# Nanobody substitutions against a WGR domain-containing protein

The target was a WGR domain-containing protein from Alphaproteobacteria.

Target sequence, possibly a single domain: MDILISYDIADGNPDAHEPLLTAAEKEGLLYVWKGANYVNRLPNTTLWGIFDSAEAANEAFDRALKKVGRDLGYTVKLEKRATTPMGSSLVTSDTRKKPETR

Starting nanobody, numbered sequentially along the chain: EVQLLESGGGEVQPGGSLRLSCAASGFTFSDNPMSWYRQAPGKQREWVSVIFDAGNAYYAESVKGRFTISRDNAKNTLYLQMSSLRAEDTAVYYCAKPKDLGVRPDDLEDYYWGQGTLVTVKP

Backbone model:
Amino acid sequence: MDILISYDIADGNPDAHEPLLTAAEKEGLLYVWKGANYVNRLPNTTLWGIFDSAEAANEAFDRALKKVGRDLGYTVKLEKRATTPMGSSLVTSDTRKKPETR
Amino acid sequence: EVQLLESGGGEVQPGGSLRLSCAASGFTFSDNPMSWYRQAPGKQREWVSVIFDAGNAYYAESVKGRFTISRDNAKNTLYLQMSSLRAEDTAVYYCAKPKDLGVRPDDLEDYYWGQGTLVTVKP
Repeated sequence: MDILISYDIADGNPDAHEPLLTAAEKEGLLYVWKGANYVNRLPNTTLWGIFDSAEAANEAFDRALKKVGRDLGYTVKLEKRATTPMGSSLVTSDTRKKPETR
Repeated sequence: EVQLLESGGGEVQPGGSLRLSCAASGFTFSDNPMSWYRQAPGKQREWVSVIFDAGNAYYAESVKGRFTISRDNAKNTLYLQMSSLRAEDTAVYYCAKPKDLGVRPDDLEDYYWGQGTLVTVKP
């Protein structure tokens, strides 16, 4: 099923926000969403992906968060998280591109 | 060019097992999630399973507990181990690679496909 996660993490030094996007992507949590004609950048604190459940998505997120903490040398604090199955979805983004062949 | 070549299909009795393989080329295999789909005669192609770069894998409810997806990044090969096969598992099985990041499982036009391998579970 498609799962959406919205989150806040505490600020830290070095910054954890960008490394989290990279670690999460390897777990299947994505910061972009492909609409009909464009790949759209989601809000900065929003990820989505294909999972067995909301709990599976949270577990993937937690693994990514722990990896970032190990890489940066401090525990990255999760301040807020909301996790829900996706229904019919509408995405509006000022940051989007035409699809590419990979 | 992206190429996906499925193999390992065949006839099997109910309760039997098969292992499907997909040889991949033309892209960096280890950087991509990989999926299995299937299409029964007269039906829409449906998602079966996905495996991500980190090795975590997820399944359609209809196959959960019976099918196992895996990958060998050194051999650029995707696998589907099928067990406890049922008549309703009879289909052409397709290996799939998304064309881009952020592709939804229902947007079939956004995937590269192999030619498929037929699995027949005889009643």

All structures and binding effects described here were computed, not measured.

## N56S/Y58H/L101G

The binder's Asn56 hydrogen-bonded to the backbone of target Glu27, Tyr58 lay against target Phe51, Asp52 and Ala56, and Leu101 touched target Glu25 and Val32. The model suggested that N56S/Y58H/L101G lowered affinity, so the starting design remained the incumbent. The mutant could not be placed reliably, and no single substitution could be blamed.

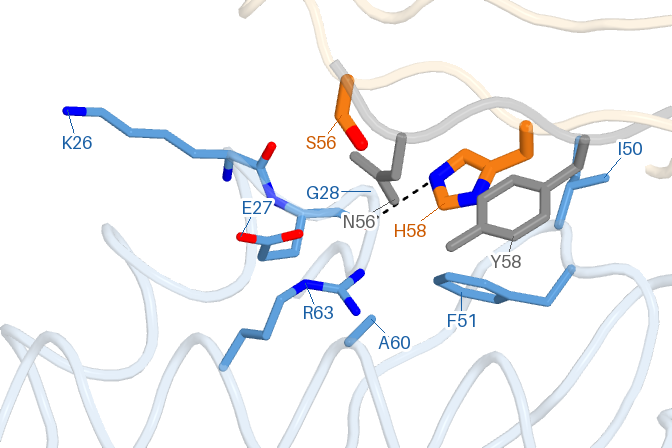
Y58H and N56S near target Glu27 and Phe51, with old side chains gray, new ones orange and target residues blue. In every panel, a dashed line is a polar contact in that particular model; some don't hold up in repeat predictions, and the text doesn't count them.

## D100A

In CDR3, Asp100 touched target Val39 and hydrogen-bonded to the backbone of target Glu100, close to that residue's negative charge. Predicted binding under D100A was greatly improved, and the mutant became the incumbent. Ala100 rested on target Pro99, and binder Asn32 gained a hydrogen bond to the backbone of target Arg102. Relief of charge repulsion probably outweighed the lost bond.

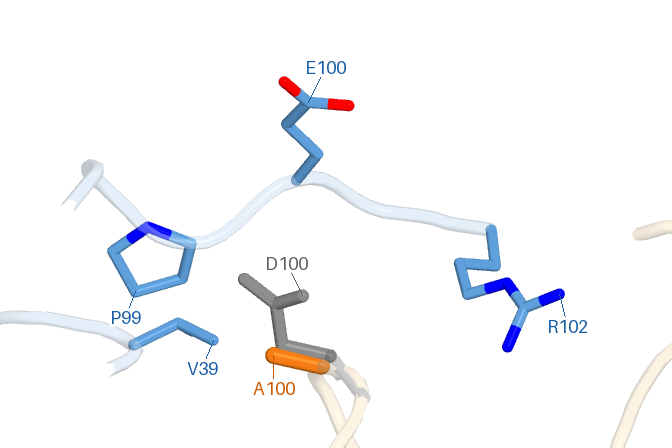
D100A beside target Val39, Pro99, Glu100 and Arg102.

## F52N/V103M/D110E

Phe52 of the binder covered target Glu27 and Gly28, while binder Val103 and Asp110 met target Lys34, the aspartate through a salt bridge. Carrying F52N/V103M/D110E, the binder was expected to attach far less firmly. No dependable pose emerged to explain the loss.

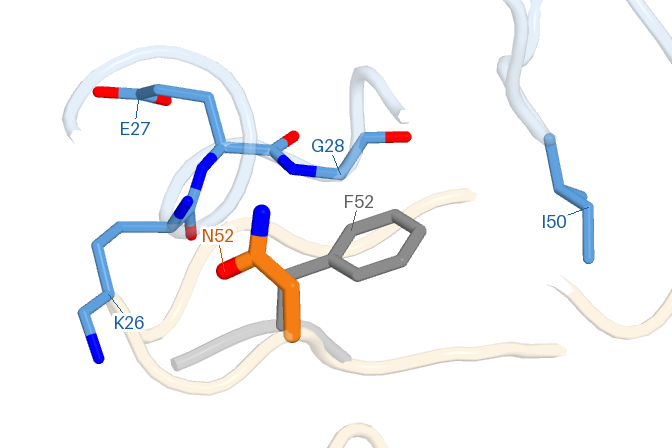
F52N overlaid on the incumbent's pose, near target Glu27, Gly28 and Ile50.

## A54T/Y59M/G102I

The binder's Ala54, Tyr59 and Gly102 hydrogen-bonded through their backbones to target Lys26, Asp52 and Lys34, respectively. The computed verdict on A54T/Y59M/G102I was much worse binding. The geometry was uncertain, though branched side chains might have crowded places where the backbones met.

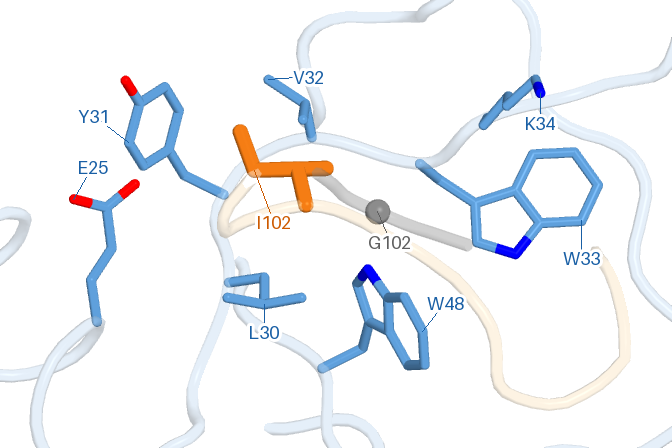
G102I among target Leu30, Val32, Lys34 and Trp48.

## D53P/Y58S/D110G

On the binder, Asp53 touched target Lys26, Tyr58 lay on target Phe51, Asp52 and Ala56, and Asp110 paired with target Lys34. The affinity of D53P/Y58S/D110G was estimated to exceed the incumbent's, and all three substitutions were carried forward.

Pro53 still touched target Lys26. Ser58 sat against target Ile50 and Phe51 and hydrogen-bonded to the backbone and side chain of target Asp52. Gly110 made no stable contact, but binder Asp107 took over the salt bridge to target Lys34, and binder Asp31 formed one with target Lys26. Binder Asn32 and Pro105 lost their contacts with target Arg102 and Asp2, respectively. The serine's bonds were a plausible source of the gain, although no mutant isolated that substitution.

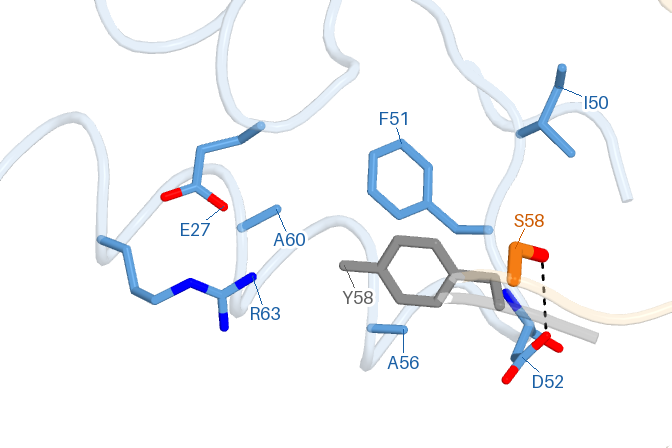
Y58S beside target Ile50, Phe51 and Asp52.

## A54N/S58D/L101Y

Binder Ala54 and Ser58 hydrogen-bonded to target Lys26 and Asp52, respectively, and binder Leu101 nestled among target Glu25, Leu30, Tyr31 and Val32. The model suggested that A54N/S58D/L101Y left affinity far lower. Without a trustworthy pose, repulsion from target Asp52 and crowding by the larger side chains remained conjectures.

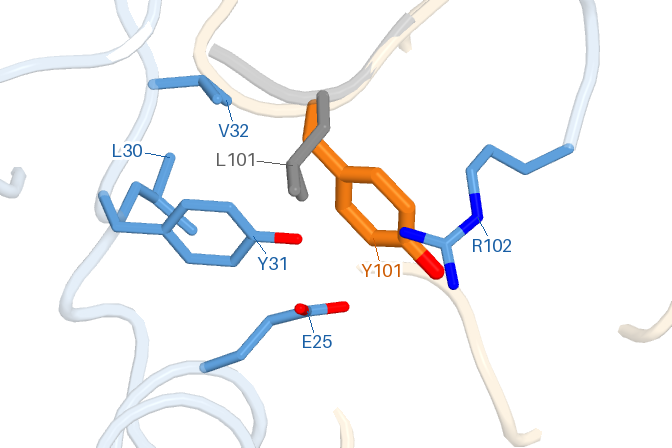
L101Y overlaid on the incumbent's pose, near target Glu25, Leu30, Tyr31 and Val32.

## P53Y

Pro53 in CDR2 leaned on target Lys26. Modelled binding under P53Y was severely impaired. Tyr53 kept that contact and added packing and a hydrogen bond with target Glu25, while binder Asp31 lost its salt bridge to target Lys26. Losing proline's rigidity may have mattered, since the contacts alone hardly explained so large a drop.

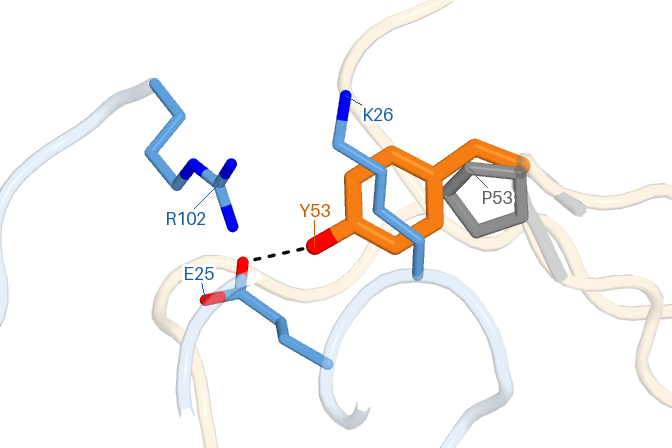
P53Y next to target Glu25 and Lys26.

## F52Y

The ring of binder Phe52 lay over target Glu27 and Gly28. Carrying F52Y, the binder was predicted to attach more firmly, and this mutant became the incumbent. Tyr52 preserved the packing and hydrogen-bonded to the backbone of target Ile50. The added hydroxyl apparently reached a polar partner without sacrificing the ring's fit.

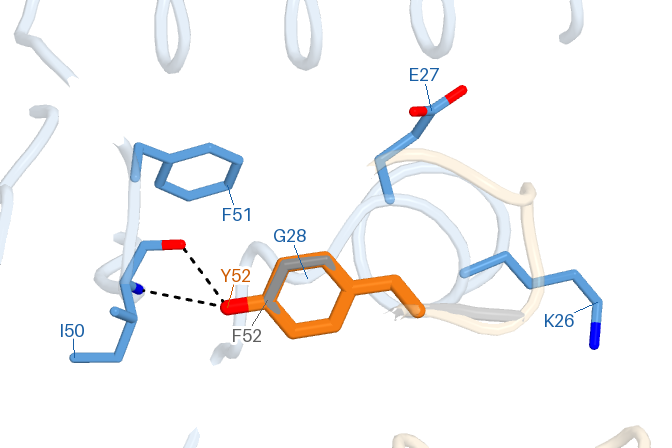
F52Y with target Glu27, Gly28 and Ile50.

## R104L

Arg104 in CDR3 lay against target Trp33 and Trp48 and hydrogen-bonded to the backbone of target Lys34. For R104L, the predicted verdict was much weaker binding. Leu104 still touched these tryptophans but lacked the bond, suggesting that hydrophobic contact alone was insufficient.

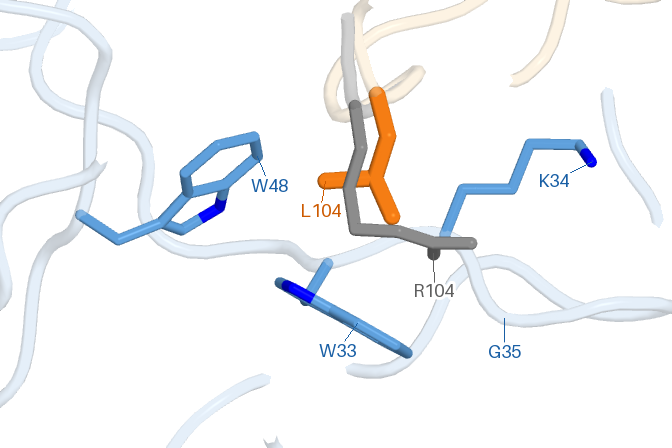
R104L beside target Trp33, Lys34 and Trp48.

## R104S

R104S put a small polar residue in place of the same arginine, by target Trp33, Lys34 and Trp48. Its affinity was estimated to be lower than the incumbent's. Ser104 only grazed target Trp48, so lost packing and hydrogen bonding probably contributed. The contacts did not explain why serine cost less than leucine.

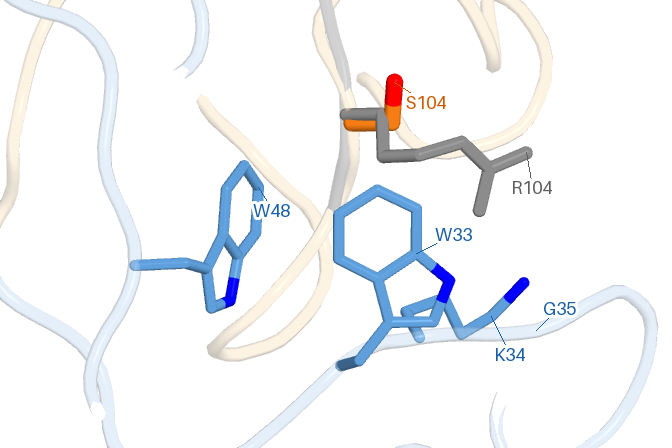
R104S near target Trp33, Lys34 and Trp48.

## N56S

Asn56 in CDR2 touched target Glu27 and hydrogen-bonded to its backbone. The model suggested that N56S alone reduced affinity. Ser56 merely brushed target Glu27 and Arg63, although binder Tyr52 gained contact with target Phe51. Serine was probably too short to keep the bond.

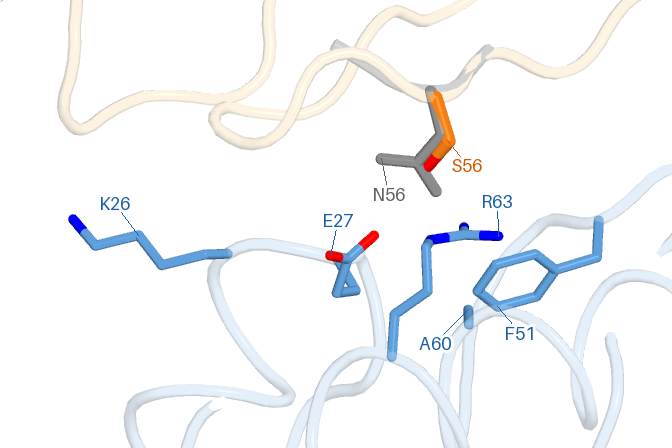
N56S near target Glu27, Phe51 and Arg63.

## N56D

N56D replaced the amide that bonded to target Glu27 with a similarly sized carboxylate. Predicted binding was heavily impaired. Asp56 formed a salt bridge with target Arg63 but sat near the negative charge of target Glu27 and could not donate the original hydrogen bond. These costs seemingly outweighed the new pairing.

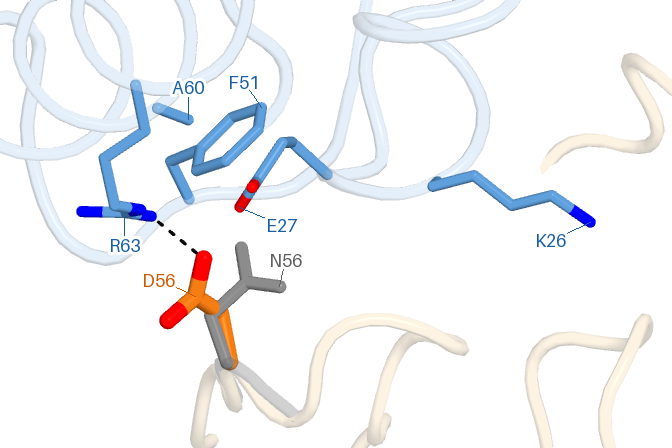
N56D with target Glu27 and Arg63.

## N56Q/G102A/P105N

Binder Asn56 and Gly102 bonded to the target backbone at Glu27 and Lys34, respectively, and binder Pro105 touched target Ile50. Carrying N56Q/G102A/P105N, the binder was expected to hold on far less firmly.

Gln56 touched target Glu27 and Phe51 and bonded to the backbone of target Ile50, a residue that binder Asn105 also contacted. Ala102 met target Leu30, Val32 and Trp48 but lost its backbone bond. Binder Tyr52 and Ser58 lost their bonds to the target backbone, and binder Val103 left target Lys34. Disruption across both loops probably caused the decline, which could not be assigned to one substitution.

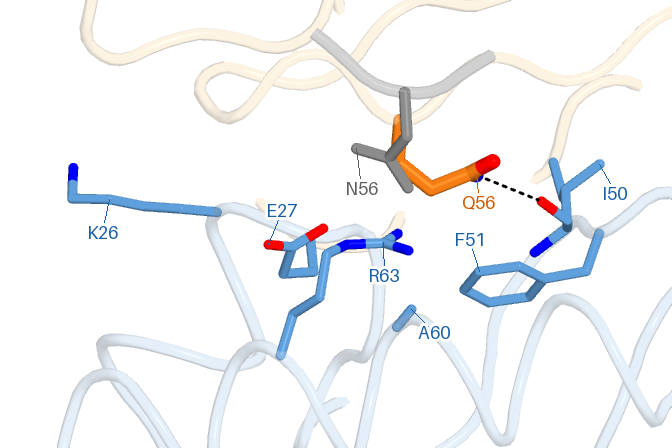
N56Q beside target Glu27, Ile50 and Phe51.

## R104P

R104P removed the arginine that spanned target Trp33 and Trp48 and bonded to target Lys34. The modelled verdict was worse binding. Pro104 touched target Trp33 and Lys34, and binder Val50 gained contact with target Ile50. As with leucine and serine, the hydrogen bond was missing, a likely shared cost.

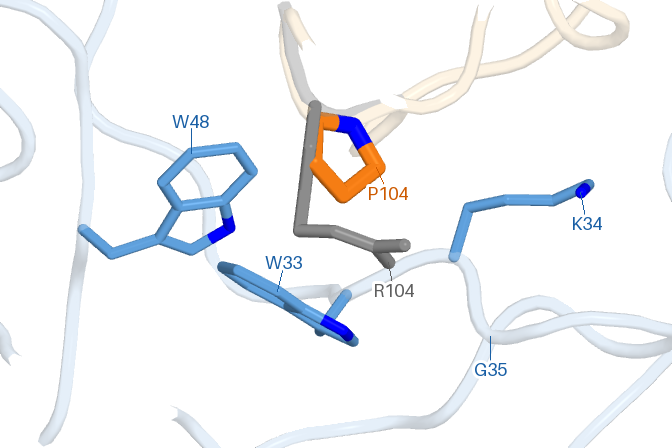
R104P alongside target Trp33, Lys34 and Trp48.

## G102N

Gly102 in CDR3 paired backbone to backbone with target Lys34. The affinity of G102N was estimated to fall far below the incumbent's. Its placement was unresolved, but a side chain may have obstructed the close approach that glycine allowed.

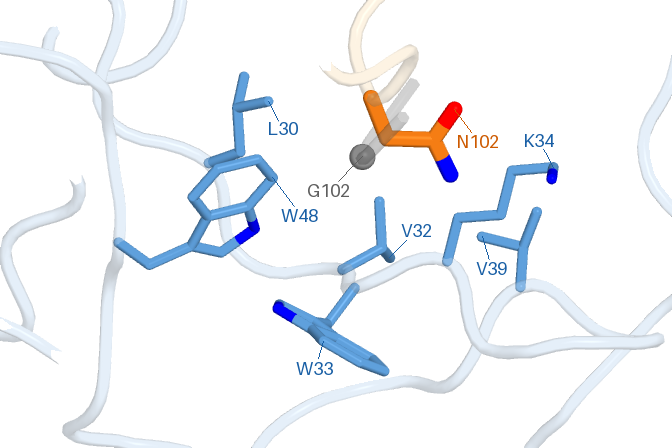
G102N among target Val32, Lys34 and Trp48.

## A100Y

The binder's Ala100 rested on target Pro99. The model suggested that A100Y left affinity about where it was, so alanine stayed. Tyr100 reached target Lys34, Pro99, Glu100 and Thr101. Binder Lys99 gained a backbone bond with target Arg102, while binder Tyr112 lost its hydrogen bond to target Thr101. Avoiding negative charge here appeared to matter more than size.

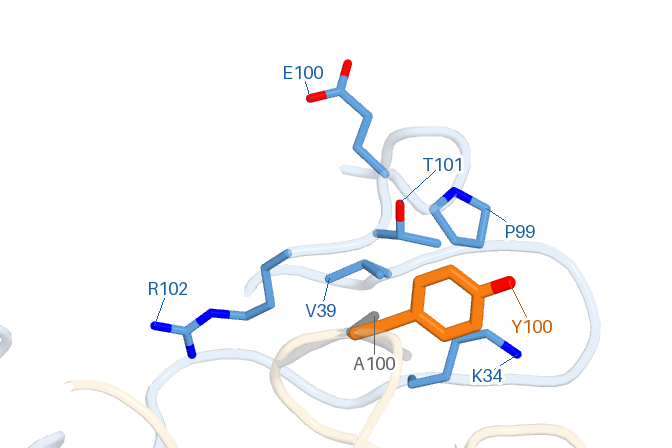
A100Y with target Lys34, Pro99, Glu100 and Thr101.

## D31W

In this incumbent, Asp31 of CDR1 only skimmed target Lys26 and Arg102. Computed binding under D31W was roughly preserved, and the substitution was not adopted. Trp31 found no lasting contact, consistent with a peripheral position.

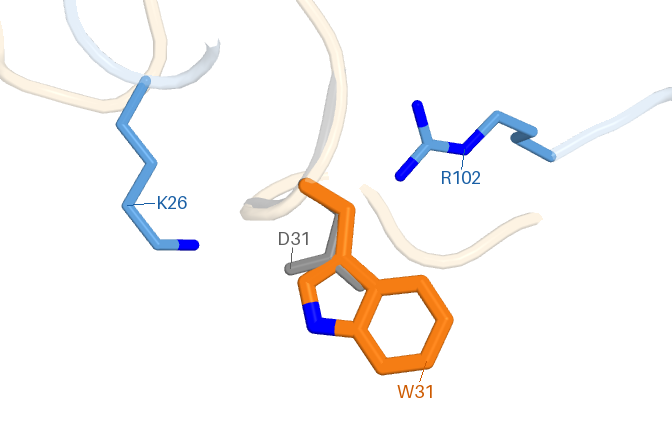
D31W with target Lys26 and Arg102.

## S58T

Binder Ser58 touched target Ile50 and Phe51 and hydrogen-bonded to target Asp52. Carrying S58T, the binder was predicted to attach less firmly. Thr58 touched the same residues but bonded to the backbone of target Ile50 instead. Target Asp52 also lost its bond with binder Tyr59 and its packing with binder Lys64. The extra methyl group probably shifted this closely fitted segment.

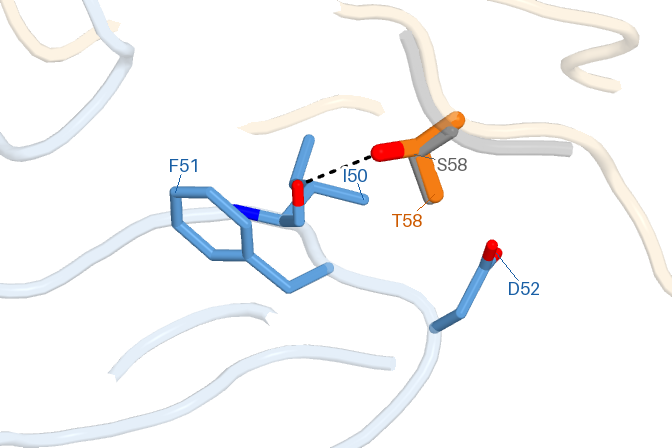
S58T beside target Ile50, Phe51 and Asp52.

## G102M

G102M added a long, flexible side chain where the binder's backbone bonded to target Lys34. The computed verdict was far worse binding. Met102 lay against target Leu30, Val32 and Trp48, and binder Arg104 gained a salt bridge with target Asp2. However, binder residues 102 to 104 lost their contacts with target Lys34, and binder Leu101 left target Val32. Accommodating the side chain apparently displaced the loop.

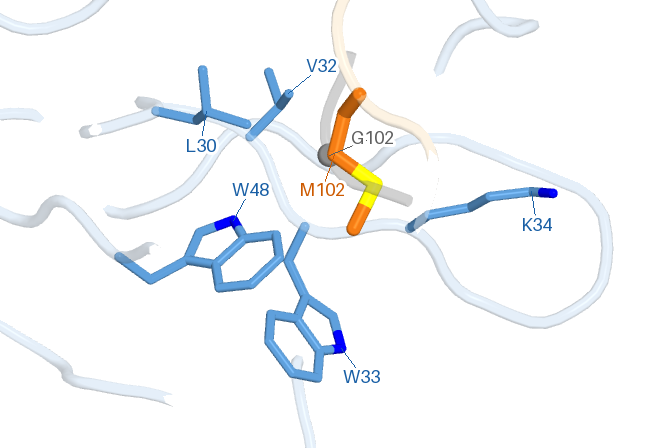
G102M among target Leu30, Val32, Lys34 and Trp48.

## F52Y/D53P/Y58S/D100A/D110G

The best design carried these five substitutions. It was predicted to bind far better than the starting nanobody, with a confidently modelled interface.

Final sequence: EVQLLESGGGEVQPGGSLRLSCAASGFTFSDNPMSWYRQAPGKQREWVSVIYPAGNASYAESVKGRFTISRDNAKNTLYLQMSSLRAEDTAVYYCAKPKALGVRPDDLEGYYWGQGTLVTVKP

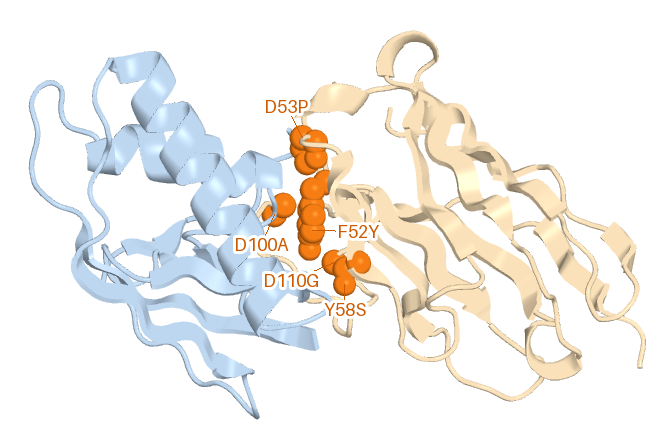
The final complex, with the target pale blue, the binder pale orange and side chains that differ from the start as orange spheres.

In the binder's CDR2, the predictions favored side chains that hydrogen-bonded to the target backbone: Tyr52 to target Ile50, Asn56 to target Glu27 and Ser58 to target Asp52. Even close chemical relatives fared worse at these positions, and proline was strongly preferred to tyrosine at 53.

In CDR3, they favored Gly102 and Arg104, which held the backbone of target Lys34, and an uncharged residue, small or large, at 100. Binder Ala54, Leu101, Val103 and Pro105 supplied packing but were changed only in combinations, so their individual requirements remained open.

The predictions argued against acidic side chains at binder positions 56 and 100, near target Glu27 and Glu100, and against adding a side chain at 102. New packing or salt bridges generally did not make up for lost hydrogen bonds to the target backbone at Glu27, Lys34 or Asp52.